# An antibody Fv against an archaeal Trm112 family protein

The binder covers a largely hydrophobic surface on a Trm112 family protein from a Nitrosopumilales archaeon, formed by a short N-terminal helix, the loop that follows it and a stretch from the middle of the chain.

Target: MRRSMLDILACPIDKYYPLELIEIDTAEDKIIKENVIKEGILFCSQCSRFYPIIEEIPVMLPDELRDKEKDIQFLQKWQEKIPSKIIKNGNPWHL

Starting Fv: VH: QVQLVESGGGLIQPGGSLRLSCAASGFTFRDYWMSWVRQAPGKGLEWVSVIDLQGITYYADSVKGRFTISRDNSKNTLYLQMNSLRAEDTAVYYCARFDEDVMAFAYWGQGTLVTVSS VL: QSALTQPPSASGSPGQSVTISCTGTSSDPVIPKYLSWYQQHPGKAPKLMIYEASKRPSGVPDRFSGSKSGNTASLTVSGLQAEDEADYYCSSFDRGIFGWVFGGGTKLTVL

The predicted pose of the binder on its target:
Amino acid sequence: MRRSMLDILACPIDKYYPLELIEIDTAEDKIIKENVIKEGILFCSQCSRFYPIIEEIPVMLPDELRDKEKDIQFLQKWQEKIPSKIIKNGNPWHL
Amino acid sequence: QVQLVESGGGLIQPGGSLRLSCAASGFTFRDYWMSWVRQAPGKGLEWVSVIDLQGITYYADSVKGRFTISRDNSKNTLYLQMNSLRAEDTAVYYCARFDEDVMAFAYWGQGTLVTVSS
Amino acid sequence: QSALTQPPSASGSPGQSVTISCTGTSSDPVIPKYLSWYQQHPGKAPKLMIYEASKRPSGVPDRFSGSKSGNTASLTVSGLQAEDEADYYCSSFDRGIFGWVFGGGTKLTVL
């Protein structure tokens, strides 16, 4: 995901803008010569929902389409880089 | 070479249904938001719908509840299912790729004509 | 109705400069930073000419330039040529509808 997408993305649940970006793994795209977020989180401060960015793709889904097992595994994998407000209190689930 | 090729347009009566297809090639289709944009004869461009990387869909108010955008990433194909067609839906329908690096529709197909008439 | 207002027509002689305006409403949802301009010749698909209000894609001549000030964007075509005769559309993302809006279009005539 490019950081410029923050200017158009809103929480899919409550339409809150702007979302907070937590960068976990960022790399230069050698073709376009720009930095992209490979792994990260988009966080809605209004509803406390988090949306993983996995392999450059933000998982901007409503709760009923989310995969709880994959989301928990993502939180466990990156726990040391994720703020406690998400790890302990994030929606739709947390550690 | 990026290519977008629309098909499925034609003449249909009001209240009818059509399904448009857009065959994509020359890029990694699953990595892009895809959109339909239409143009009534002699009129301007009107955004119709967009589908994101996860398959979440957004629509113009004029088509909500009647049109359904979808994608099949295994076939590199974008679709528009159009139901309850009206005369005002008469237009050339363009498939367009949204590019994050320019925050705009960087590539367009040549369009397919839909005519809704008795 | 479009939330982006363009003049319906513009004209100039070969070698002159022509500027086409695109004015947003006072509506908060339009994002002028990501305003784009498209050129459309008759019977052809639109072509992206300007992105991010003022940047040119690769392959677009530098005689096409874009600018913005406040709620108005401008496309300037300098050194006007016969092939520049086309319809020009501005477009931006509209947060209020979560979608794109297009200006009504400007028919540019080369005299």

Binder residues are marked HC (heavy chain) or LC (light chain), unmarked residues belong to the target, and numbering runs sequentially along each chain. All structures and binding effects here are model predictions, and experiments might show something different. Each round is built on the current lead and compared with it.

## CDR-H2 and the neighbouring loops

Round 1 makes the swap HC D52E, where the aspartate has no consistent contact with the target. The variant is predicted to bind more tightly and becomes the current lead. The glutamate keeps the charge and reaches a little farther, but finds no lasting partner either, so the contacts leave the gain unexplained.

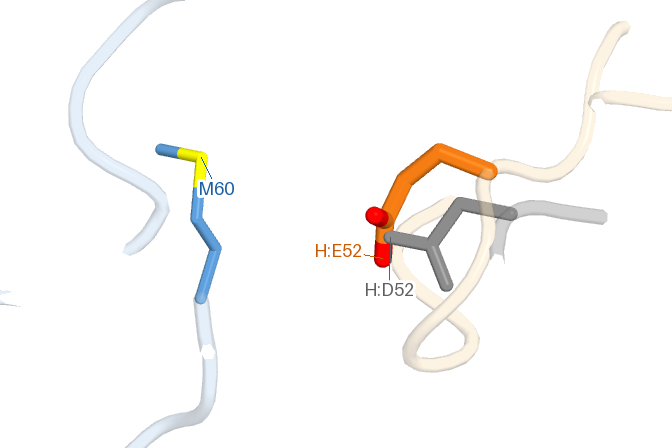
HC D52E near target M60, with the old side chain in gray, the new one in orange and target residues in blue. Throughout, dashed lines are the polar contacts of just the one model drawn; the text counts only contacts that most of the models share.

Round 2 combines HC L53F + HC D101T + LC F93S. HC L53 rests on I57, HC D101 grazes R2 and I32, and LC F93 lies against I8. Computed binding drops sharply, and the swaps are discarded. The complex cannot be modelled reliably, so there are no new contacts to read. Serine would offer I8 little hydrophobic cover, but this round cannot separate the three changes.

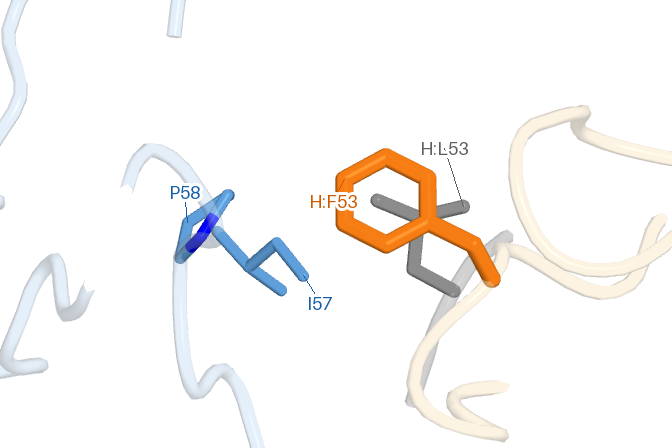
HC L53F with target I57 and P58.

Round 3 brings HC G55A + LC P32M + LC F98M. Neither HC G55 nor LC P32 holds a contact, and LC F98 only brushes A10. This design is predicted to bind much better, and all three swaps carry forward. LC M98 settles against A10, HC A55 skims L61 and L65, and LC M32 stays unengaged. Nearby, HC Q54 gains hydrogen bonds to the P58 and M60 backbone, and HC I56 meets M60. A flexible methionine may fit better than a ring, and alanine may steady CDR-H2, but the credit belongs to the set.

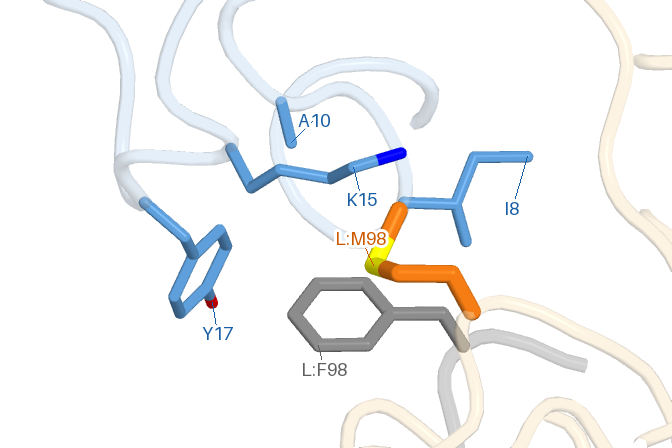
LC F98M among target I8, A10, K15 and Y17.

## The R2 edge and the stretch around M60

In round 4, HC D101G removes a side chain that leans on R2. Computed binding is about the same, so the lead stands. Glycine keeps only a faint touch on R2, and the HC Q54 hydrogen bonds disappear. Apparently neither those bonds nor the acid beside R2 is essential.

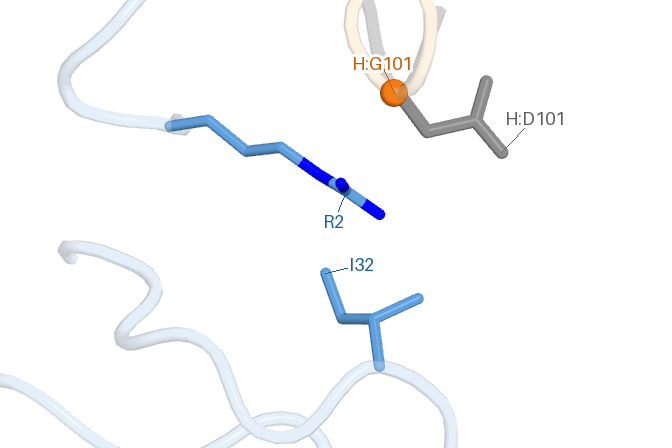
HC D101G beside target R2 and I32.

Round 5 rewrites CDR-H2 with HC E52Y + HC L53G + HC Q54G. HC E52 lightly touches L9 and M60, HC L53 covers I57, and HC Q54 contacts L61 while bonding to the P58 and M60 backbone. The result is predicted to bind more weakly and is dropped. The tyrosine reaches P58, HC A55 meets L61 and HC Y58 bonds to the I8 and A10 backbone. However, the glycines give up most of their predecessors' contact, and HC F98 and HC M103 leave M5. Lost hydrophobic packing and a looser loop plausibly outweigh the additions.

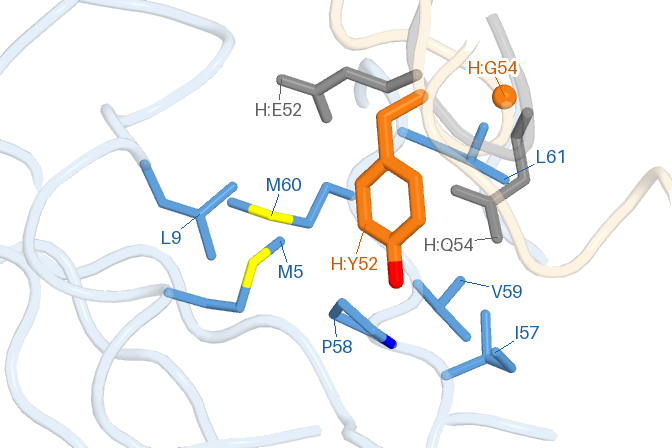
HC Q54G + HC E52Y with target M5, L9 and the stretch from I57 to L61.

Round 6 tries HC I56V, shortening a residue that sits against P12 and M60. Predicted binding holds level, and the lead keeps isoleucine. Valine reaches the same partners, while HC E100 picks up M1. The smaller branched side chain seems sufficient here.

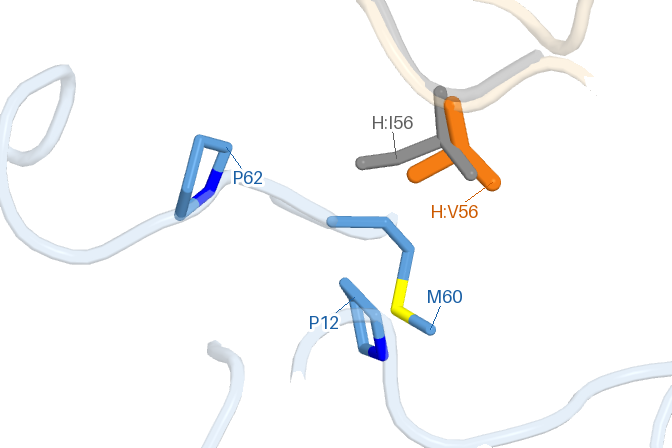
HC I56V with target P12, M60 and P62.

## The light chain at D7 and I8

Round 7 pairs LC V30N + LC F93Y, whose original residues contact D7 and I8 respectively. The pair is computed to be neutral and is not kept. The asparagine lets go of D7, while the tyrosine stays on I8 and hydrogen-bonds to its backbone. LC R95 also bonds to the L6 and L9 backbone. Keeping the ring probably preserves the useful packing, and the added bonds bring no net gain.

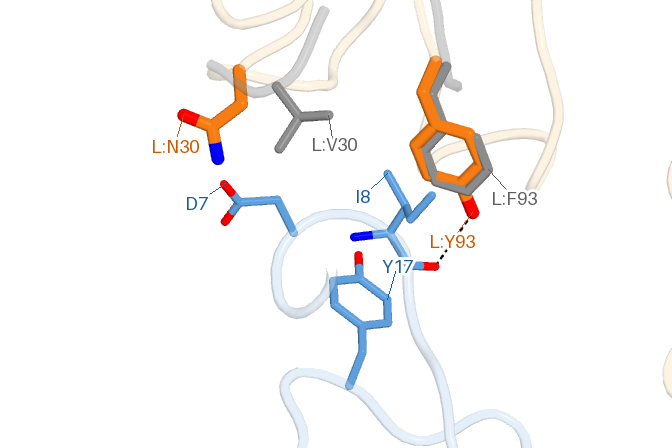
LC F93Y + LC V30N near target D7, I8 and Y17.

Round 8 is LC Y34L, replacing a tyrosine that lies against D7 and hydrogen-bonds to it. Computed binding hardly moves, and the tyrosine stays. Leucine only grazes D7 and I8, but LC K33 moves onto D7, and HC E100 gains contact with M1 and a backbone hydrogen bond to R2. These adjustments may make up for the loss.

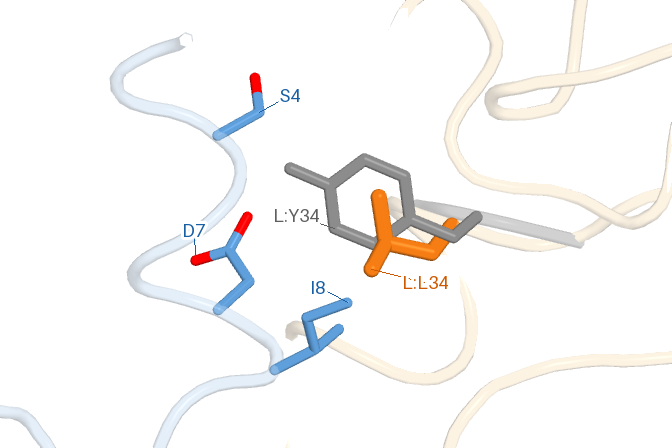
LC Y34L facing target S4, D7 and I8.

## The I57 to L61 stretch and the helix face

Round 9 introduces HC L53D, where the leucine rests on I57. The swap is computed to be unfavorable and is set aside. Aspartate makes only slight contact with I57, and HC Q54 loses both its backbone bonds and its hold on L61, though HC Y58 bonds to the I8 backbone. A short, charged group is a poor partner for isoleucine. Since round 4 shed the same bonds without a predicted cost, the lost packing is the likelier cause.

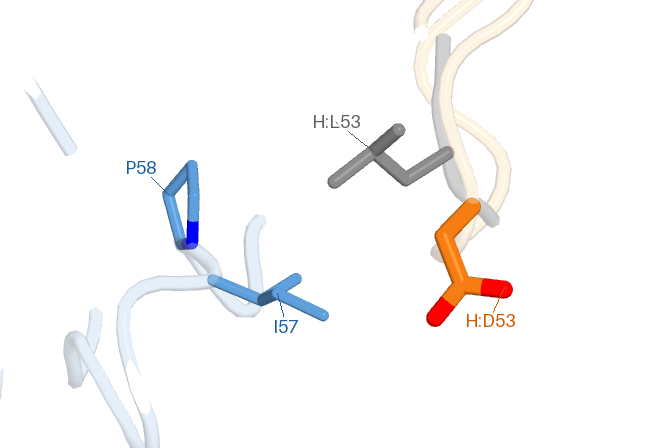
HC L53D next to target I57 and P58.

Round 10 joins HC W33F + HC Q54F. The tryptophan covers M5, I8 and L9, while the glutamine touches L61 and bonds to the P58 and M60 backbone. Computed binding goes up, making this the current lead. HC F33 retains M5 and L9, and HC F54 spreads across I57, V59 and L61. Burying those greasy side chains may be worth more than the glutamine's bonds, although neither swap is tested alone.

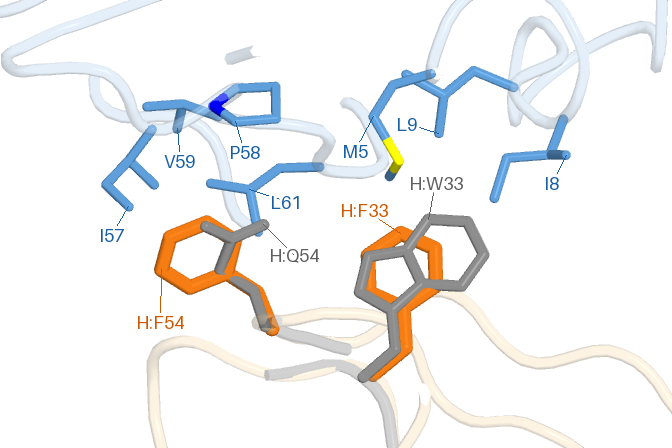
HC Q54F + HC W33F with target M5, I8, L9, I57, P58, V59 and L61.

Round 11 makes HC E52I + LC V30T + LC K33P. HC E52 skims L9 and M60, LC V30 contacts D7, and LC K33 now forms a salt bridge with D7. The variant is predicted to bind far worse, so the lead is unchanged. The isoleucine finds I8, but both new LC residues lose D7, which pairs with LC R95 instead. HC F33 comes off L9, and HC F54 off V59 and L61. The isoleucine may displace the heavy-chain loops, or the proline may distort CDR-L1; the round cannot tell these apart.

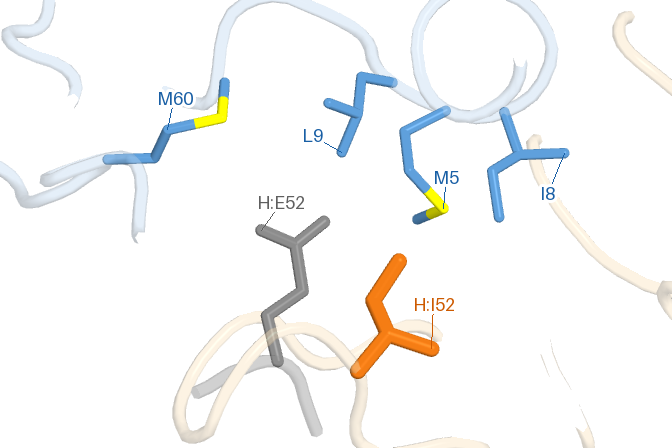
HC E52I among target M5, I8, L9 and M60.

## The rim and the centre of the site

Round 12 combines HC I56V + HC D101T + LC R95H. HC I56 now spans P12, M60, L61 and P62, HC D101 makes a backbone hydrogen bond with R2, and LC R95 lies along Y17. Predicted binding is essentially unchanged, and none is adopted. Valine keeps only P12, threonine contacts R2 and I32, and histidine stays on Y17 while bonding to the D7 backbone. LC W100 also reaches I8. Small losses and gains probably balance.

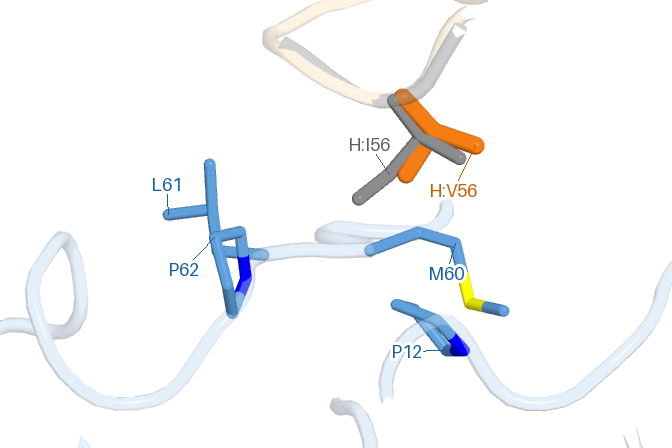
HC I56V with target P12, M60, L61 and P62.

Round 13 makes the single swap HC F98H, at a ring seated against M5 and I8. It is computed to be strongly unfavorable, and phenylalanine stays. No trustworthy bound arrangement emerges, so the reason has to be inferred. Histidine is smaller and polar, and burying its nitrogens against methionine and isoleucine would leave them without hydrogen-bond partners.

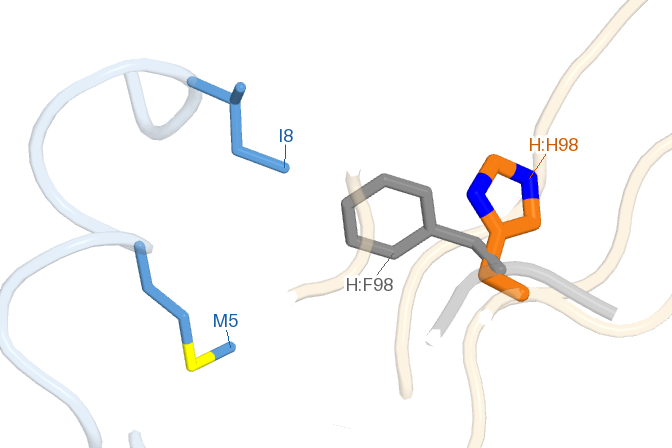
HC F98H against target M5 and I8.

Round 14 tests LC V30I, enlarging a valine that touches D7. The variant is predicted to bind about as well as the lead and is not retained. Isoleucine keeps that contact, while the HC D101 bond to R2 lapses. An extra carbon probably has little to gain beside a carboxylate.

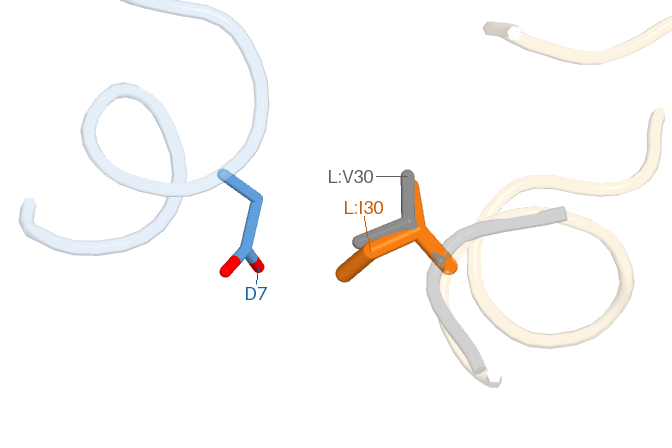
LC V30I beside target D7.

Round 15 pairs HC D101E + LC R95L, changing the residue whose backbone bonds with R2 and the arginine along Y17. Computed binding stays level, as does the choice of lead. Glutamate keeps the bond and leans on R2, leucine stays against Y17, and LC W100 meets I8. This suggests that Y17 needs a surface to rest on more than a positive charge.

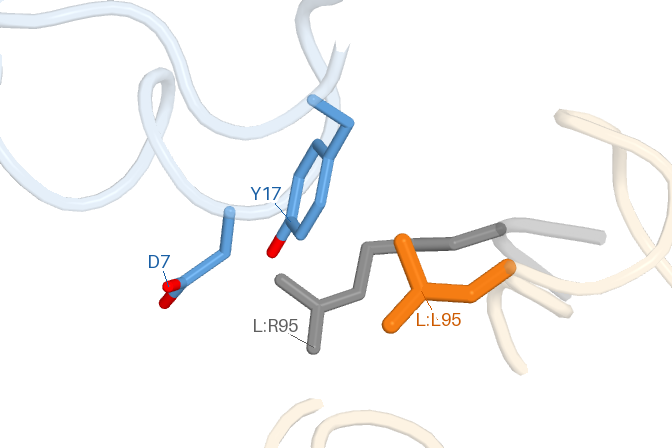
LC R95L near target D7 and Y17.

## The contacts at I57 and D7

Round 16 takes HC L53F by itself, again replacing the leucine on I57. The swap is computed to be neutral, and leucine remains. The ring covers I57 and P58, with small contact shifts around R2, I8 and I57. Either hydrophobic residue seems to serve. With HC D101T also tolerated in round 12, suspicion for round 2 falls on LC F93S, though the lead has changed since then.

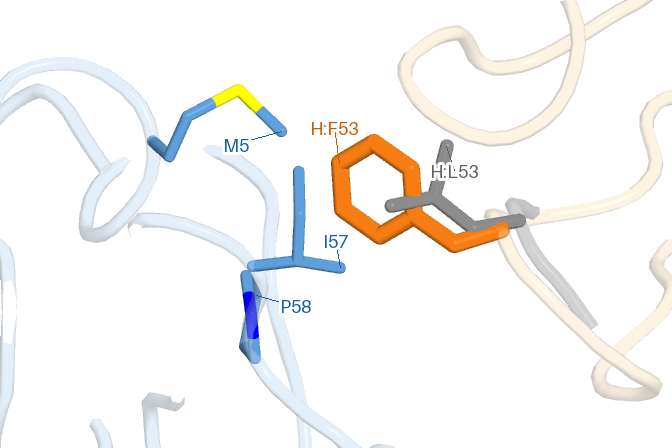
HC L53F with target M5, I57 and P58.

Round 17 is LC Y34F, removing the hydroxyl from a tyrosine that contacts S4 and hydrogen-bonds to D7. There is no appreciable change in predicted binding, and the swap is not taken up. The ring lies against S4, D7 and I8, while LC E52 forms a salt bridge with R2 and HC D101 meets I32. As in round 8, the hydrogen bond looks dispensable.

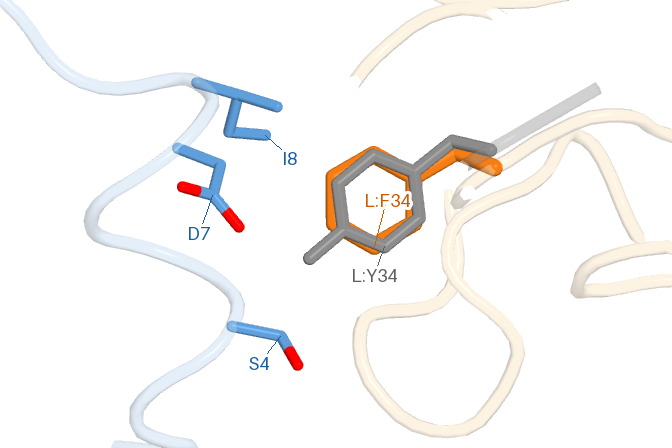
LC Y34F facing target S4, D7 and I8.

## What this target wants

The best design is the lead from round 10, carrying HC W33F + HC D52E + HC Q54F + HC G55A + LC P32M + LC F98M. Its interface is modelled with confidence, and it is predicted to bind much more tightly than the starting Fv.

Final Fv: VH: QVQLVESGGGLIQPGGSLRLSCAASGFTFRDYFMSWVRQAPGKGLEWVSVIELFAITYYADSVKGRFTISRDNSKNTLYLQMNSLRAEDTAVYYCARFDEDVMAFAYWGQGTLVTVSS VL: QSALTQPPSASGSPGQSVTISCTGTSSDPVIMKYLSWYQQHPGKAPKLMIYEASKRPSGVPDRFSGSKSGNTASLTVSGLQAEDEADYYCSSFDRGIMGWVFGGGTKLTVL

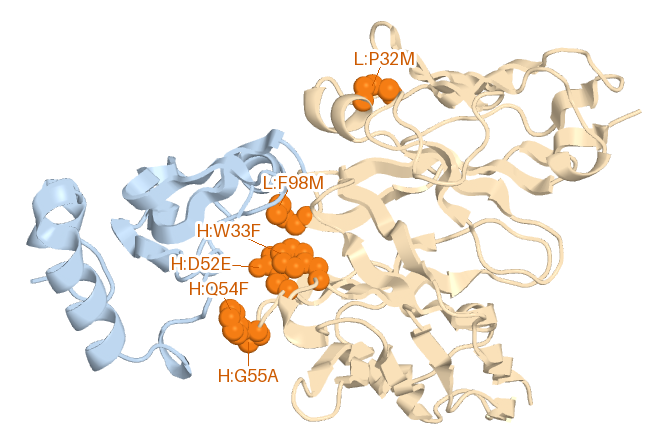
The final complex, with the target in pale blue, the binder in pale orange and side chains that differ from the start as orange spheres.

The predictions favor hydrophobic cover over two patches. At M5, I8, L9 and A10, that cover comes from the rings of HC F33, HC F98 and LC F93, together with the flexible HC M103 and LC M98. HC F98 has the clearest evidence behind it, and LC position 93 appears to accept either phenylalanine or tyrosine. From I57 to P62, the favored arrangement has leucine or phenylalanine at HC 53, phenylalanine at HC 54 and a branched hydrophobic residue at HC 56. Glutamate at HC 52 is preferred to aspartate for reasons the contacts do not reveal, while alanine at HC 55 and methionine at LC 32 are supported only as part of a group.

The rim is more forgiving. HC E100 meets R2 and LC K33 pairs with D7, but neither is tested alone. HC 101 and LC 30, 34 and 95 accept several side chains, and extra hydrogen bonds around them bring no predicted gain.

The predictions argue against histidine at HC 98 and aspartate at HC 53, both polar groups facing hydrophobic surface. On the weaker evidence of combined swaps, they also discourage serine at LC 93, glycines at HC 53 and 54, tyrosine or isoleucine at HC 52, and proline at LC 33.